Client: How does a small helical binder hold a surface where aromatic and aliphatic side chains sit among acids and bases? It has to cover the greasy parts without stranding the charges. My target is a DUF1798 family protein from Bacillaceae.

The target sequence is MDKSFILEQTKKLIEYNHRADEIFEQVKAEGKERDFYSEVKPFADDVHLLAREWAEAVKSWMKVESLSYLYPLQVDQAADNISNVAIQAFYPKTSLSRFKSHVQSVEFTLQNILREAERKLK

The starting minibinder, 76 residues long, is SSSFLDSDEFDALYDRFFRAFPEVYEELRRRRAASSSSSSSSDDDDDDDDPLYREMNRLFDDFEDAQRELRRRAAQ

This is the structural model for those sequences.
Amino acid sequence: MDKSFILEQTKKLIEYNHRADEIFEQVKAEGKERDFYSEVKPFADDVHLLAREWAEAVKSWMKVESLSYLYPLQVDQAADNISNVAIQAFYPKTSLSRFKSHVQSVEFTLQNILREAERKLK
Amino acid sequence: SSSFLDSDEFDALYDRFFRAFPEVYEELRRRRAASSSSSSSSDDDDDDDDPLYREMNRLFDDFEDAQRELRRRAAQ
Repeated sequence: MDKSFILEQTKKLIEYNHRADEIFEQVKAEGKERDFYSEVKPFADDVHLLAREWAEAVKSWMKVESLSYLYPLQVDQAADNISNVAIQAFYPKTSLSRFKSHVQSVEFTLQNILREAERKLK
Repeated sequence: SSSFLDSDEFDALYDRFFRAFPEVYEELRRRRAASSSSSSSSDDDDDDDDPLYREMNRLFDDFEDAQRELRRRAAQ
């Protein structure tokens, strides 16, 4: 298990989560929908691939380390939620309160894992 | 070995959603445009109660439900 990989990928997912929140506000303010195949799908695919790889790495890490207040279901939920957030960000009229709740929930889980990774992997 | 199958199933669910979503969304958009054709300045609807956006929310809810069911099954 590559310890620095988990740290770097957790940071990248936090960046994607913030970017999704920015996209949400930009699309909402512009009132103009983005092209699905040239903008939505590339971003969503990047996020989904990273989230999947990250979740498997973190769950494998959890099998050999005891992490405070973290368990595998939270990791899986965060990976699913950020994948959904990356799509929903482009459609702000359909998911306002759910979107913001998912962004906040994902942020919380990622920040907790980041702290554990900074403590135990470095 | 079951962890590999779990990953493939989640990717397959994601792929099925991405094959379906743009067609459903474009159809809903067309229906909204048709239903508002008699309105001269309707682009400020706010959309809180727009039935088409309620349908989009249900599409996202159904996808999230499918993810939860798959995770539940994978956990035993």

Consultant: The binder lays its first and third helices across that surface. Every structure and outcome we discuss is computed, so better and worse refer to predictions and never to measured affinity.

Client: Could Y14S cost the binder some of its grip?

Consultant: Yes, the predicted grip loosens sharply. Y14, in helix 1, rests against target H48 and hydrogen-bonds to the D45 side chain and the backbone of A44 and D45. Serine keeps a hydroxyl but probably cannot reach those partners, and no reliable binding mode emerges. The starting design remains the current lead.

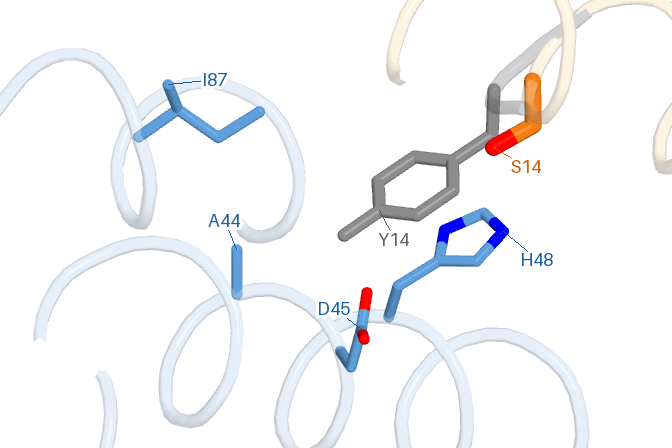
Y14S beside target A44, D45, H48 and I87, with the old side chain gray, the new one orange and target residues blue. Here and below, any dashes link polar atoms that lie close in one sampled model; the description keeps to bonds found in a majority of the models.

Client: Is Q67Y/R71A worse at binding than the current lead?

Consultant: Yes, it is predicted to be worse. In helix 3, Q67 touches target D80 and hydrogen-bonds to N84, while binder R71 forms salt bridges with target D76 and D80. The variant cannot be placed with confidence, and this pair alone does not show which mutation is responsible.

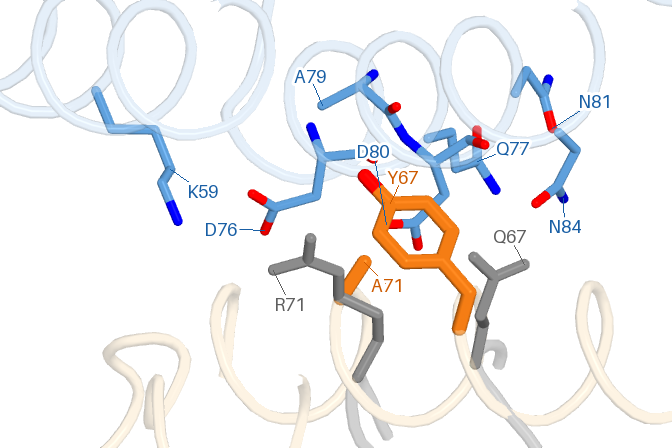
Q67Y/R71A laid onto the earlier pose, near target D76, D80 and N84.

Client: Say we engineer in P22E/Q67R. Gain, loss, or no real change?

Consultant: No real change in predicted binding, so neither is kept. E22 retains proline's contacts with target F36 and Y37 and adds a hydrogen bond to Y37. R67 still touches target N84 but hydrogen-bonds to the D80 backbone instead. Binder E64 loses its bond to target Q88, so gains and losses may cancel.

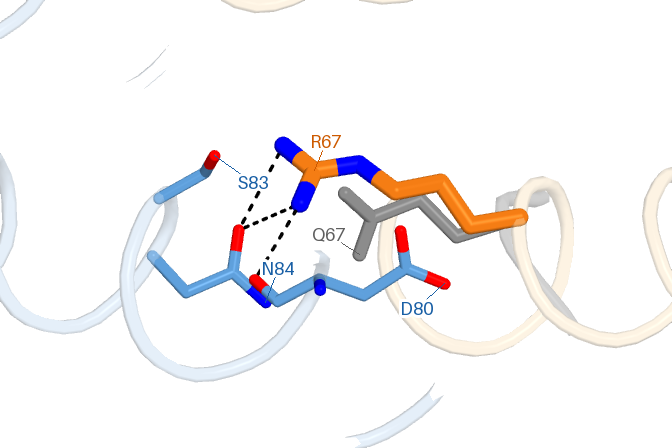
Q67R beside target D80, S83 and N84.

Client: Could R29A loosen the binder's hold?

Consultant: No, the modelled hold tightens, and this design becomes the current lead. R29 in helix 1 only grazes target E33, whereas alanine settles against it. Binder Y25, R32 and R71 also gain packing against target F90, K32 and D80, respectively. The smaller side chain may let the helix seat more closely.

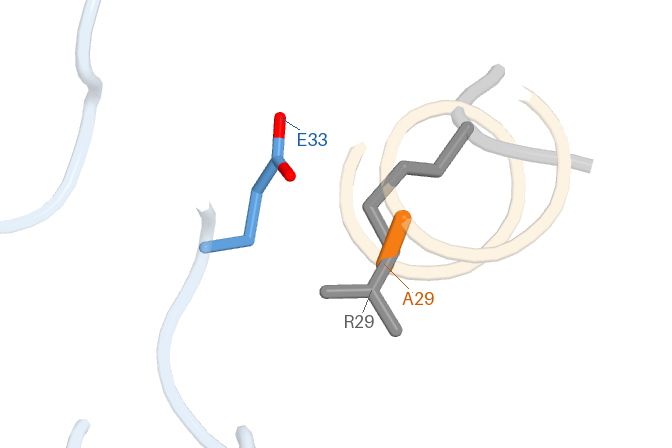
R29A beside target E33, with the old binder laid onto the new pose.

Client: Does Y53F/F60M bind worse than the current lead?

Consultant: Yes, far worse by prediction. In helix 3, Y53 lies against target Y91 and K93, and binder F60 covers target I87, Q88 and Y91. With one hydroxyl gone and one ring replaced by a flexible chain, the binder's placement becomes uncertain. Either change could be the cause.

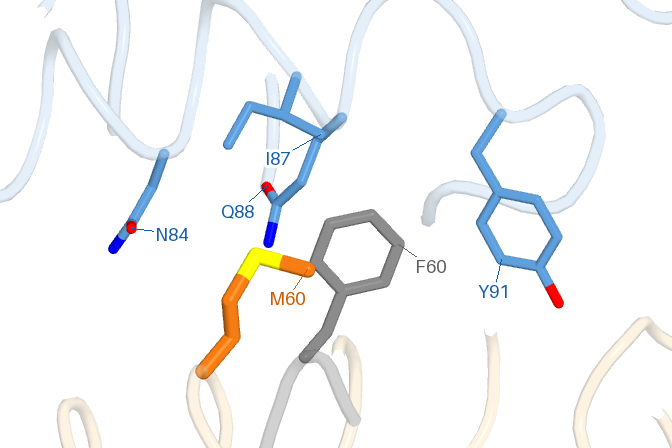
F60M laid onto the earlier pose, near target I87, Q88 and Y91.

Client: Suppose we make Y25F. Gain, loss, or neither?

Consultant: A large predicted loss. Y25 in helix 1 sits among target E33, F36, V40 and F90, hydrogen-bonding to the backbone of R34 and F90. Phenylalanine keeps much of the packing and picks up target Y91, but makes neither bond. That suggests the hydroxyl matters because it ties two separate stretches of target backbone to the binder.

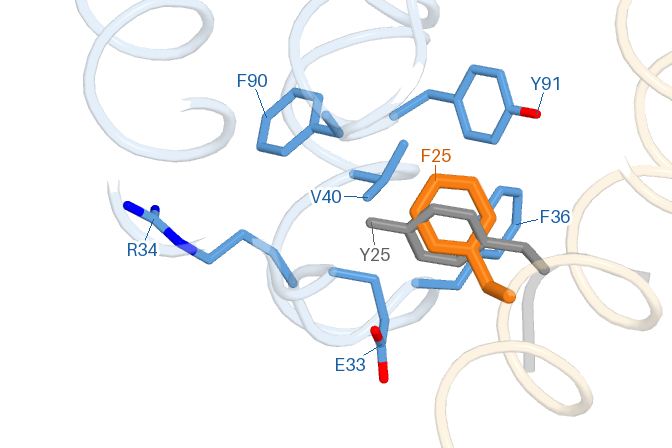
Y25F among target E33, R34, F36, V40, F90 and Y91.

Client: Could Y14Q/Y25M cost some grip?

Consultant: Yes, the computed grip is much weaker, with no dependable pose. Both binder tyrosines combine ring packing with hydrogen bonds to the target backbone. Glutamine offers polarity without a ring, and methionine offers bulk without a hydroxyl, so each plausibly does only part of the job. Their separate costs are unknown.

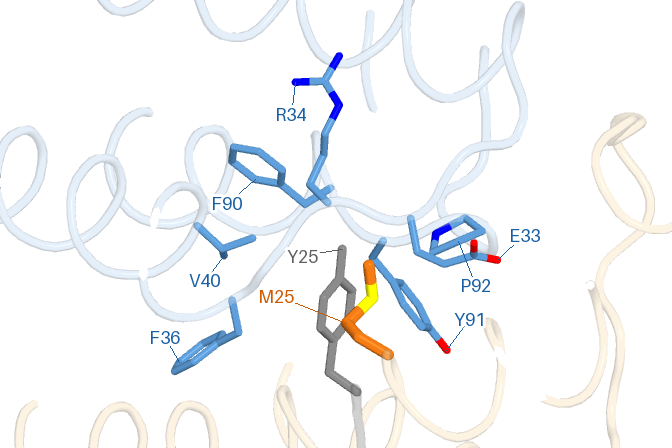
Y25M near target R34, F36, V40 and F90.

Client: Is Q67M a poorer binder than the current lead?

Consultant: Yes, it is expected to be poorer. Methionine is similar in size to glutamine and still touches target D80, but the hydrogen bond to target N84 disappears. This polar patch seems to reward more than filling space.

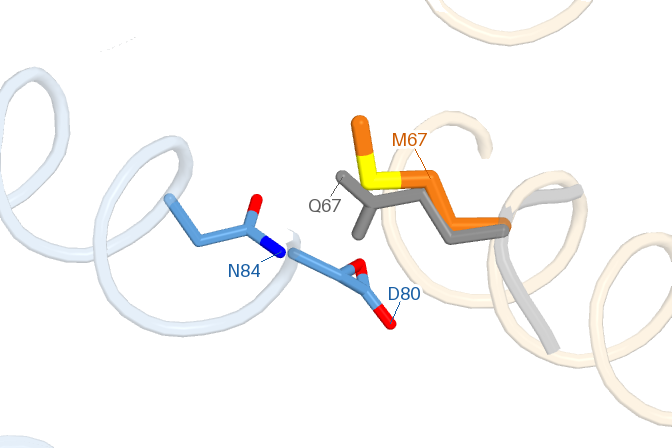
Q67M beside target D80 and N84.

Client: Say we introduce F18M. Does binding rise, fall or stay level?

Consultant: It rises in the prediction, so F18M joins R29A in the current lead. F18 in helix 1 contacts target F36, A44 and I87. Methionine keeps F36 and I87 and trades A44 for K41. A flexible hydrophobic chain may fit here more comfortably than a rigid ring, though the contacts alone do not establish why.

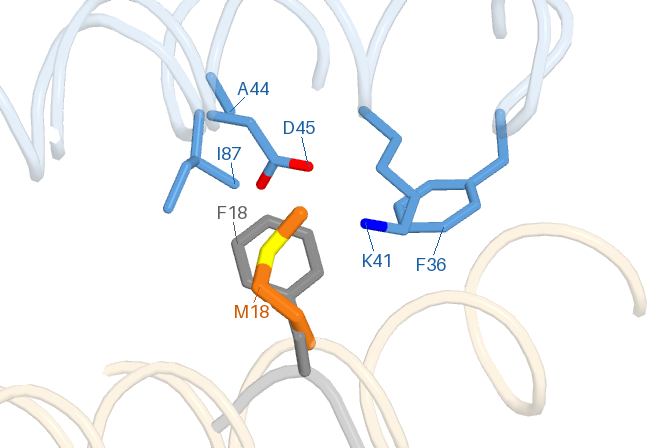
F18M among target F36, K41, A44 and I87.

Client: Might F17I/S41L weaken the grip?

Consultant: Yes, the modelled grip weakens. Binder position 17, in helix 1, touches target I87 with either side chain, and loop position 41 has no lasting target contact before or after. Elsewhere contacts shift, with binder Y25 and A29 losing their packing against target F90 and E33. The branched isoleucine may alter how the helix sits, but its effect is not isolated.

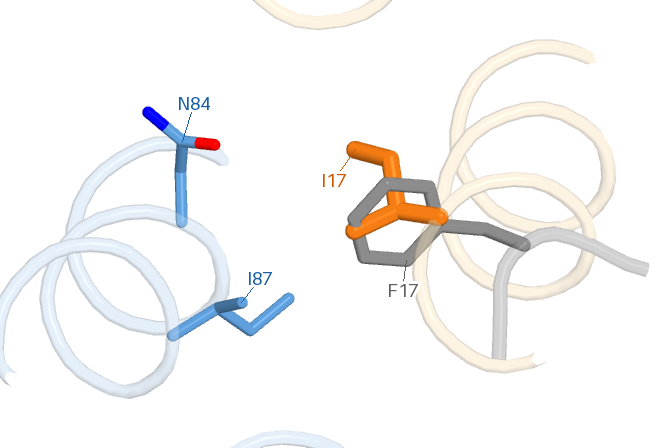
F17I beside target N84 and I87.

Client: Is F10N/Y14K worse at binding than the current lead?

Consultant: Yes, it is predicted to be far worse. F10 in helix 1 only skims target H48 and D80, and asparagine gains a hydrogen bond to D80. But K14 merely brushes target S83, giving up tyrosine's network with A44, D45 and H48. Given Y14S, that is the likelier cause.

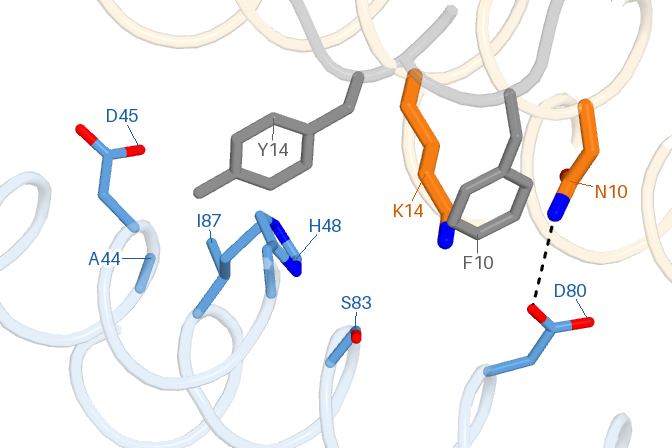
F10N/Y14K near target A44, D45, H48, D80 and S83.

Client: Say we build in R32F. Gain, loss, or no real change?

Consultant: A large loss in computed binding. R32 reaches from helix 1 to a target loop, where it hydrogen-bonds to the G31 backbone, leans on K32 and forms a salt bridge with E33. Phenylalanine has neither the charge nor the donor groups, which probably explains why it finds no stable contact.

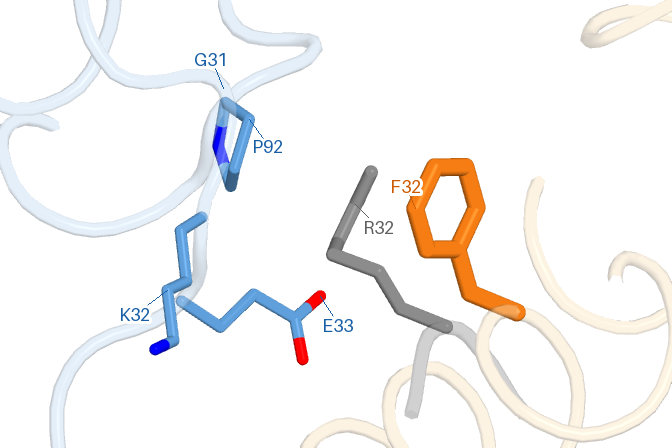
R32F near target G31, K32, E33 and P92.

Client: Could D44G cost the binder any hold?

Consultant: No, the predicted hold stays about as before, and the mutation is not carried forward. Binder D44 in helix 2 scarcely reaches target K93, and glycine has no consistent contact, so there appears to be little to lose.

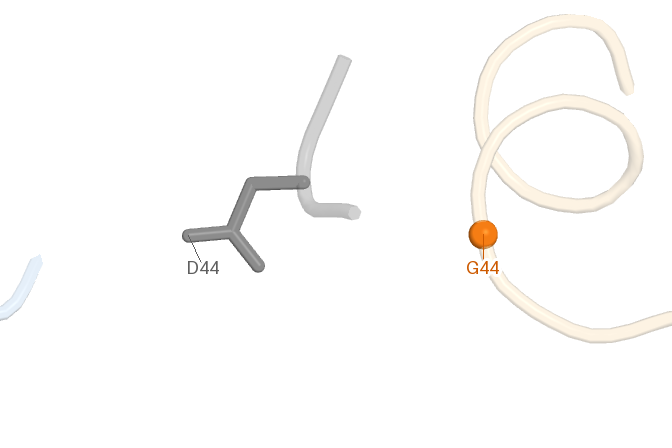
D44G with the old binder laid onto the new pose and no target residue close enough to draw.

Client: Does F10R/D11E bind less well than the current lead?

Consultant: No, it is predicted to bind better, and both mutations enter the current lead. Where F10 hardly engages, R10 forms a salt bridge with target D80 and lies against target R52, despite their like charges. E11 keeps aspartate's hydrogen bond to target H48 but drops its packing and salt bridge with R52. The new D80 pairing may outweigh those costs, although neither mutation can take the credit alone.

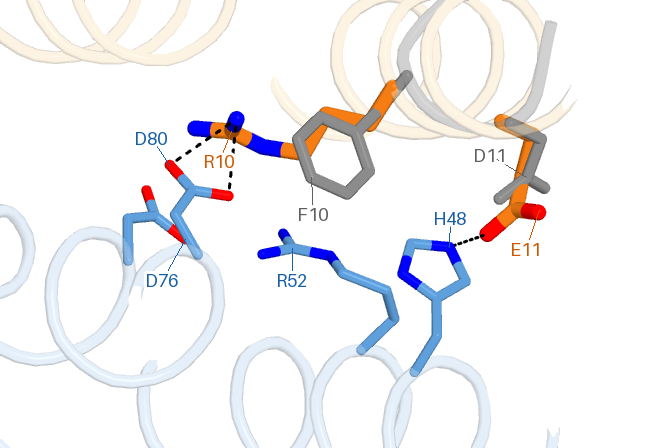
F10R/D11E beside target H48, R52, D76 and D80.

Client: Suppose we now add R71A alone. Gain, loss, or neither?

Consultant: Neither, by prediction, so the current lead keeps R71. That arginine lies along target L73, D76 and Q77 and pairs with D80, while alanine just grazes L73. Those contacts seem dispensable here, perhaps because binder R10 also pairs with D80. This casts suspicion on Q67Y in the earlier pair, but that design lacks R10.

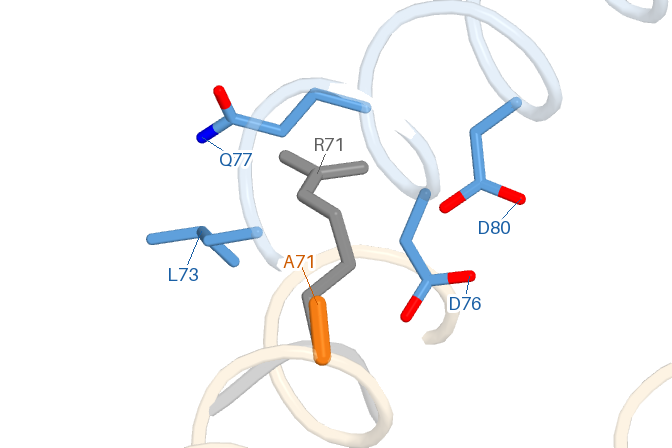
R71A near target L73, D76, Q77 and D80.

Client: Could Y25F/F60L loosen the grip?

Consultant: Yes, the computed grip loosens. F25 again lacks the bonds to the target backbone at R34 and F90, and now touches only E33. L60 keeps target Q88 and gains T94 but leaves I87 and Y91. Since Y25F is already costly alone, leucine's own effect is unclear.

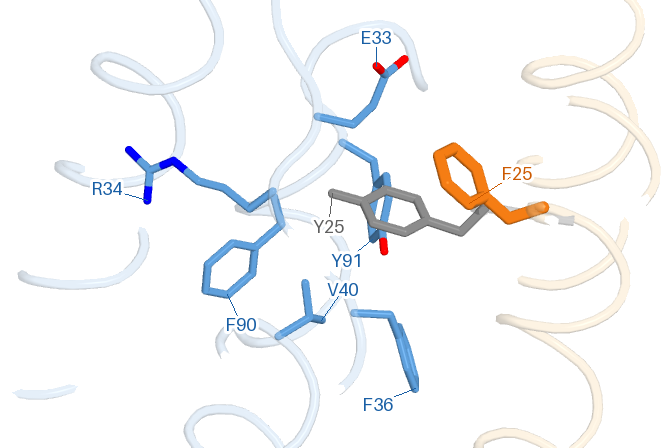
Y25F near target E33, R34, V40 and F90.

Client: Is N57F/F60W worse at binding than the current lead?

Consultant: No, it is predicted to be about equivalent, and the current lead stays. N57 in helix 3 has only a marginal contact with target Y91, and F57 has no persistent one. W60 keeps target I87 and Q88 while exchanging Y91 for N84, suggesting that a larger aromatic ring can be accommodated.

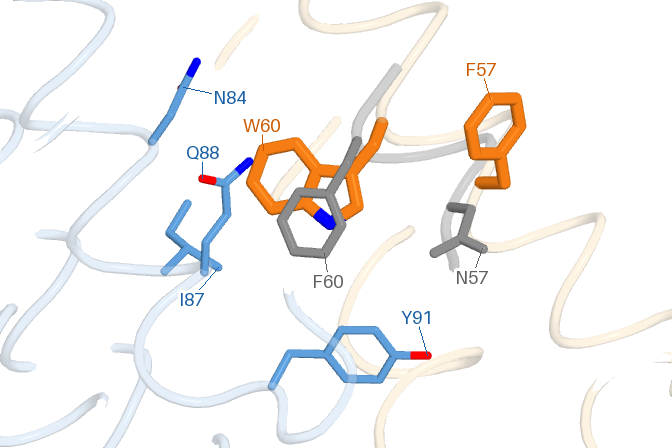
N57F/F60W near target N84, I87, Q88 and Y91.

Client: Which design comes out best overall?

Consultant: The one carrying F10R/D11E/F18M/R29A. It is predicted to bind far better than the start, and its interface is modelled with confidence.

Its sequence is SSSFLDSDEREALYDRFMRAFPEVYEELARRRAASSSSSSSSDDDDDDDDPLYREMNRLFDDFEDAQRELRRRAAQ

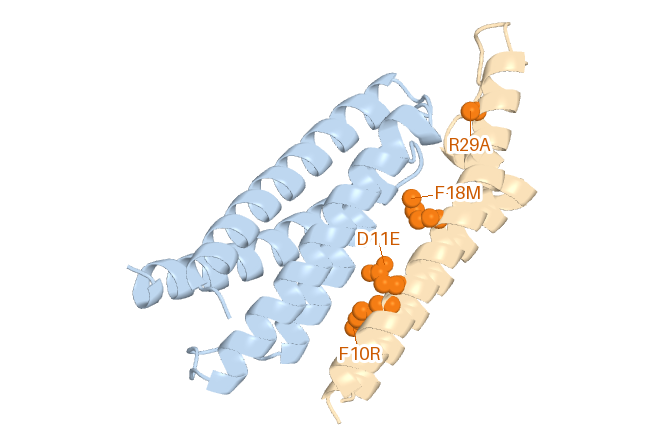
The whole final complex, with the target pale blue, the binder pale orange and the F10R/D11E/F18M/R29A side chains as orange spheres.

Client: So what does this target want from a binder?

Consultant: The predictions favor three anchors on helix 1: tyrosine at 14 for target A44, D45 and H48, tyrosine at 25 for the target backbone at R34 and F90, and arginine at 32 for the target loop around E33. Between them, they favor methionine at 18 against target F36 and I87, and a small alanine at 29. Near target H48 and D80, they prefer binder R10 and E11 as a pair.

On helix 3, they lean toward an aromatic ring at 60 over target I87 and Q88, though that evidence comes from paired mutations, and a flexible polar side chain at 67 near target D80 and N84. Binder positions 44, 57 and 71 look more tolerant in the settings tried. Above all, the predictions argue against shortening the anchors or swapping their hydrogen-bonding groups for plain hydrophobic bulk.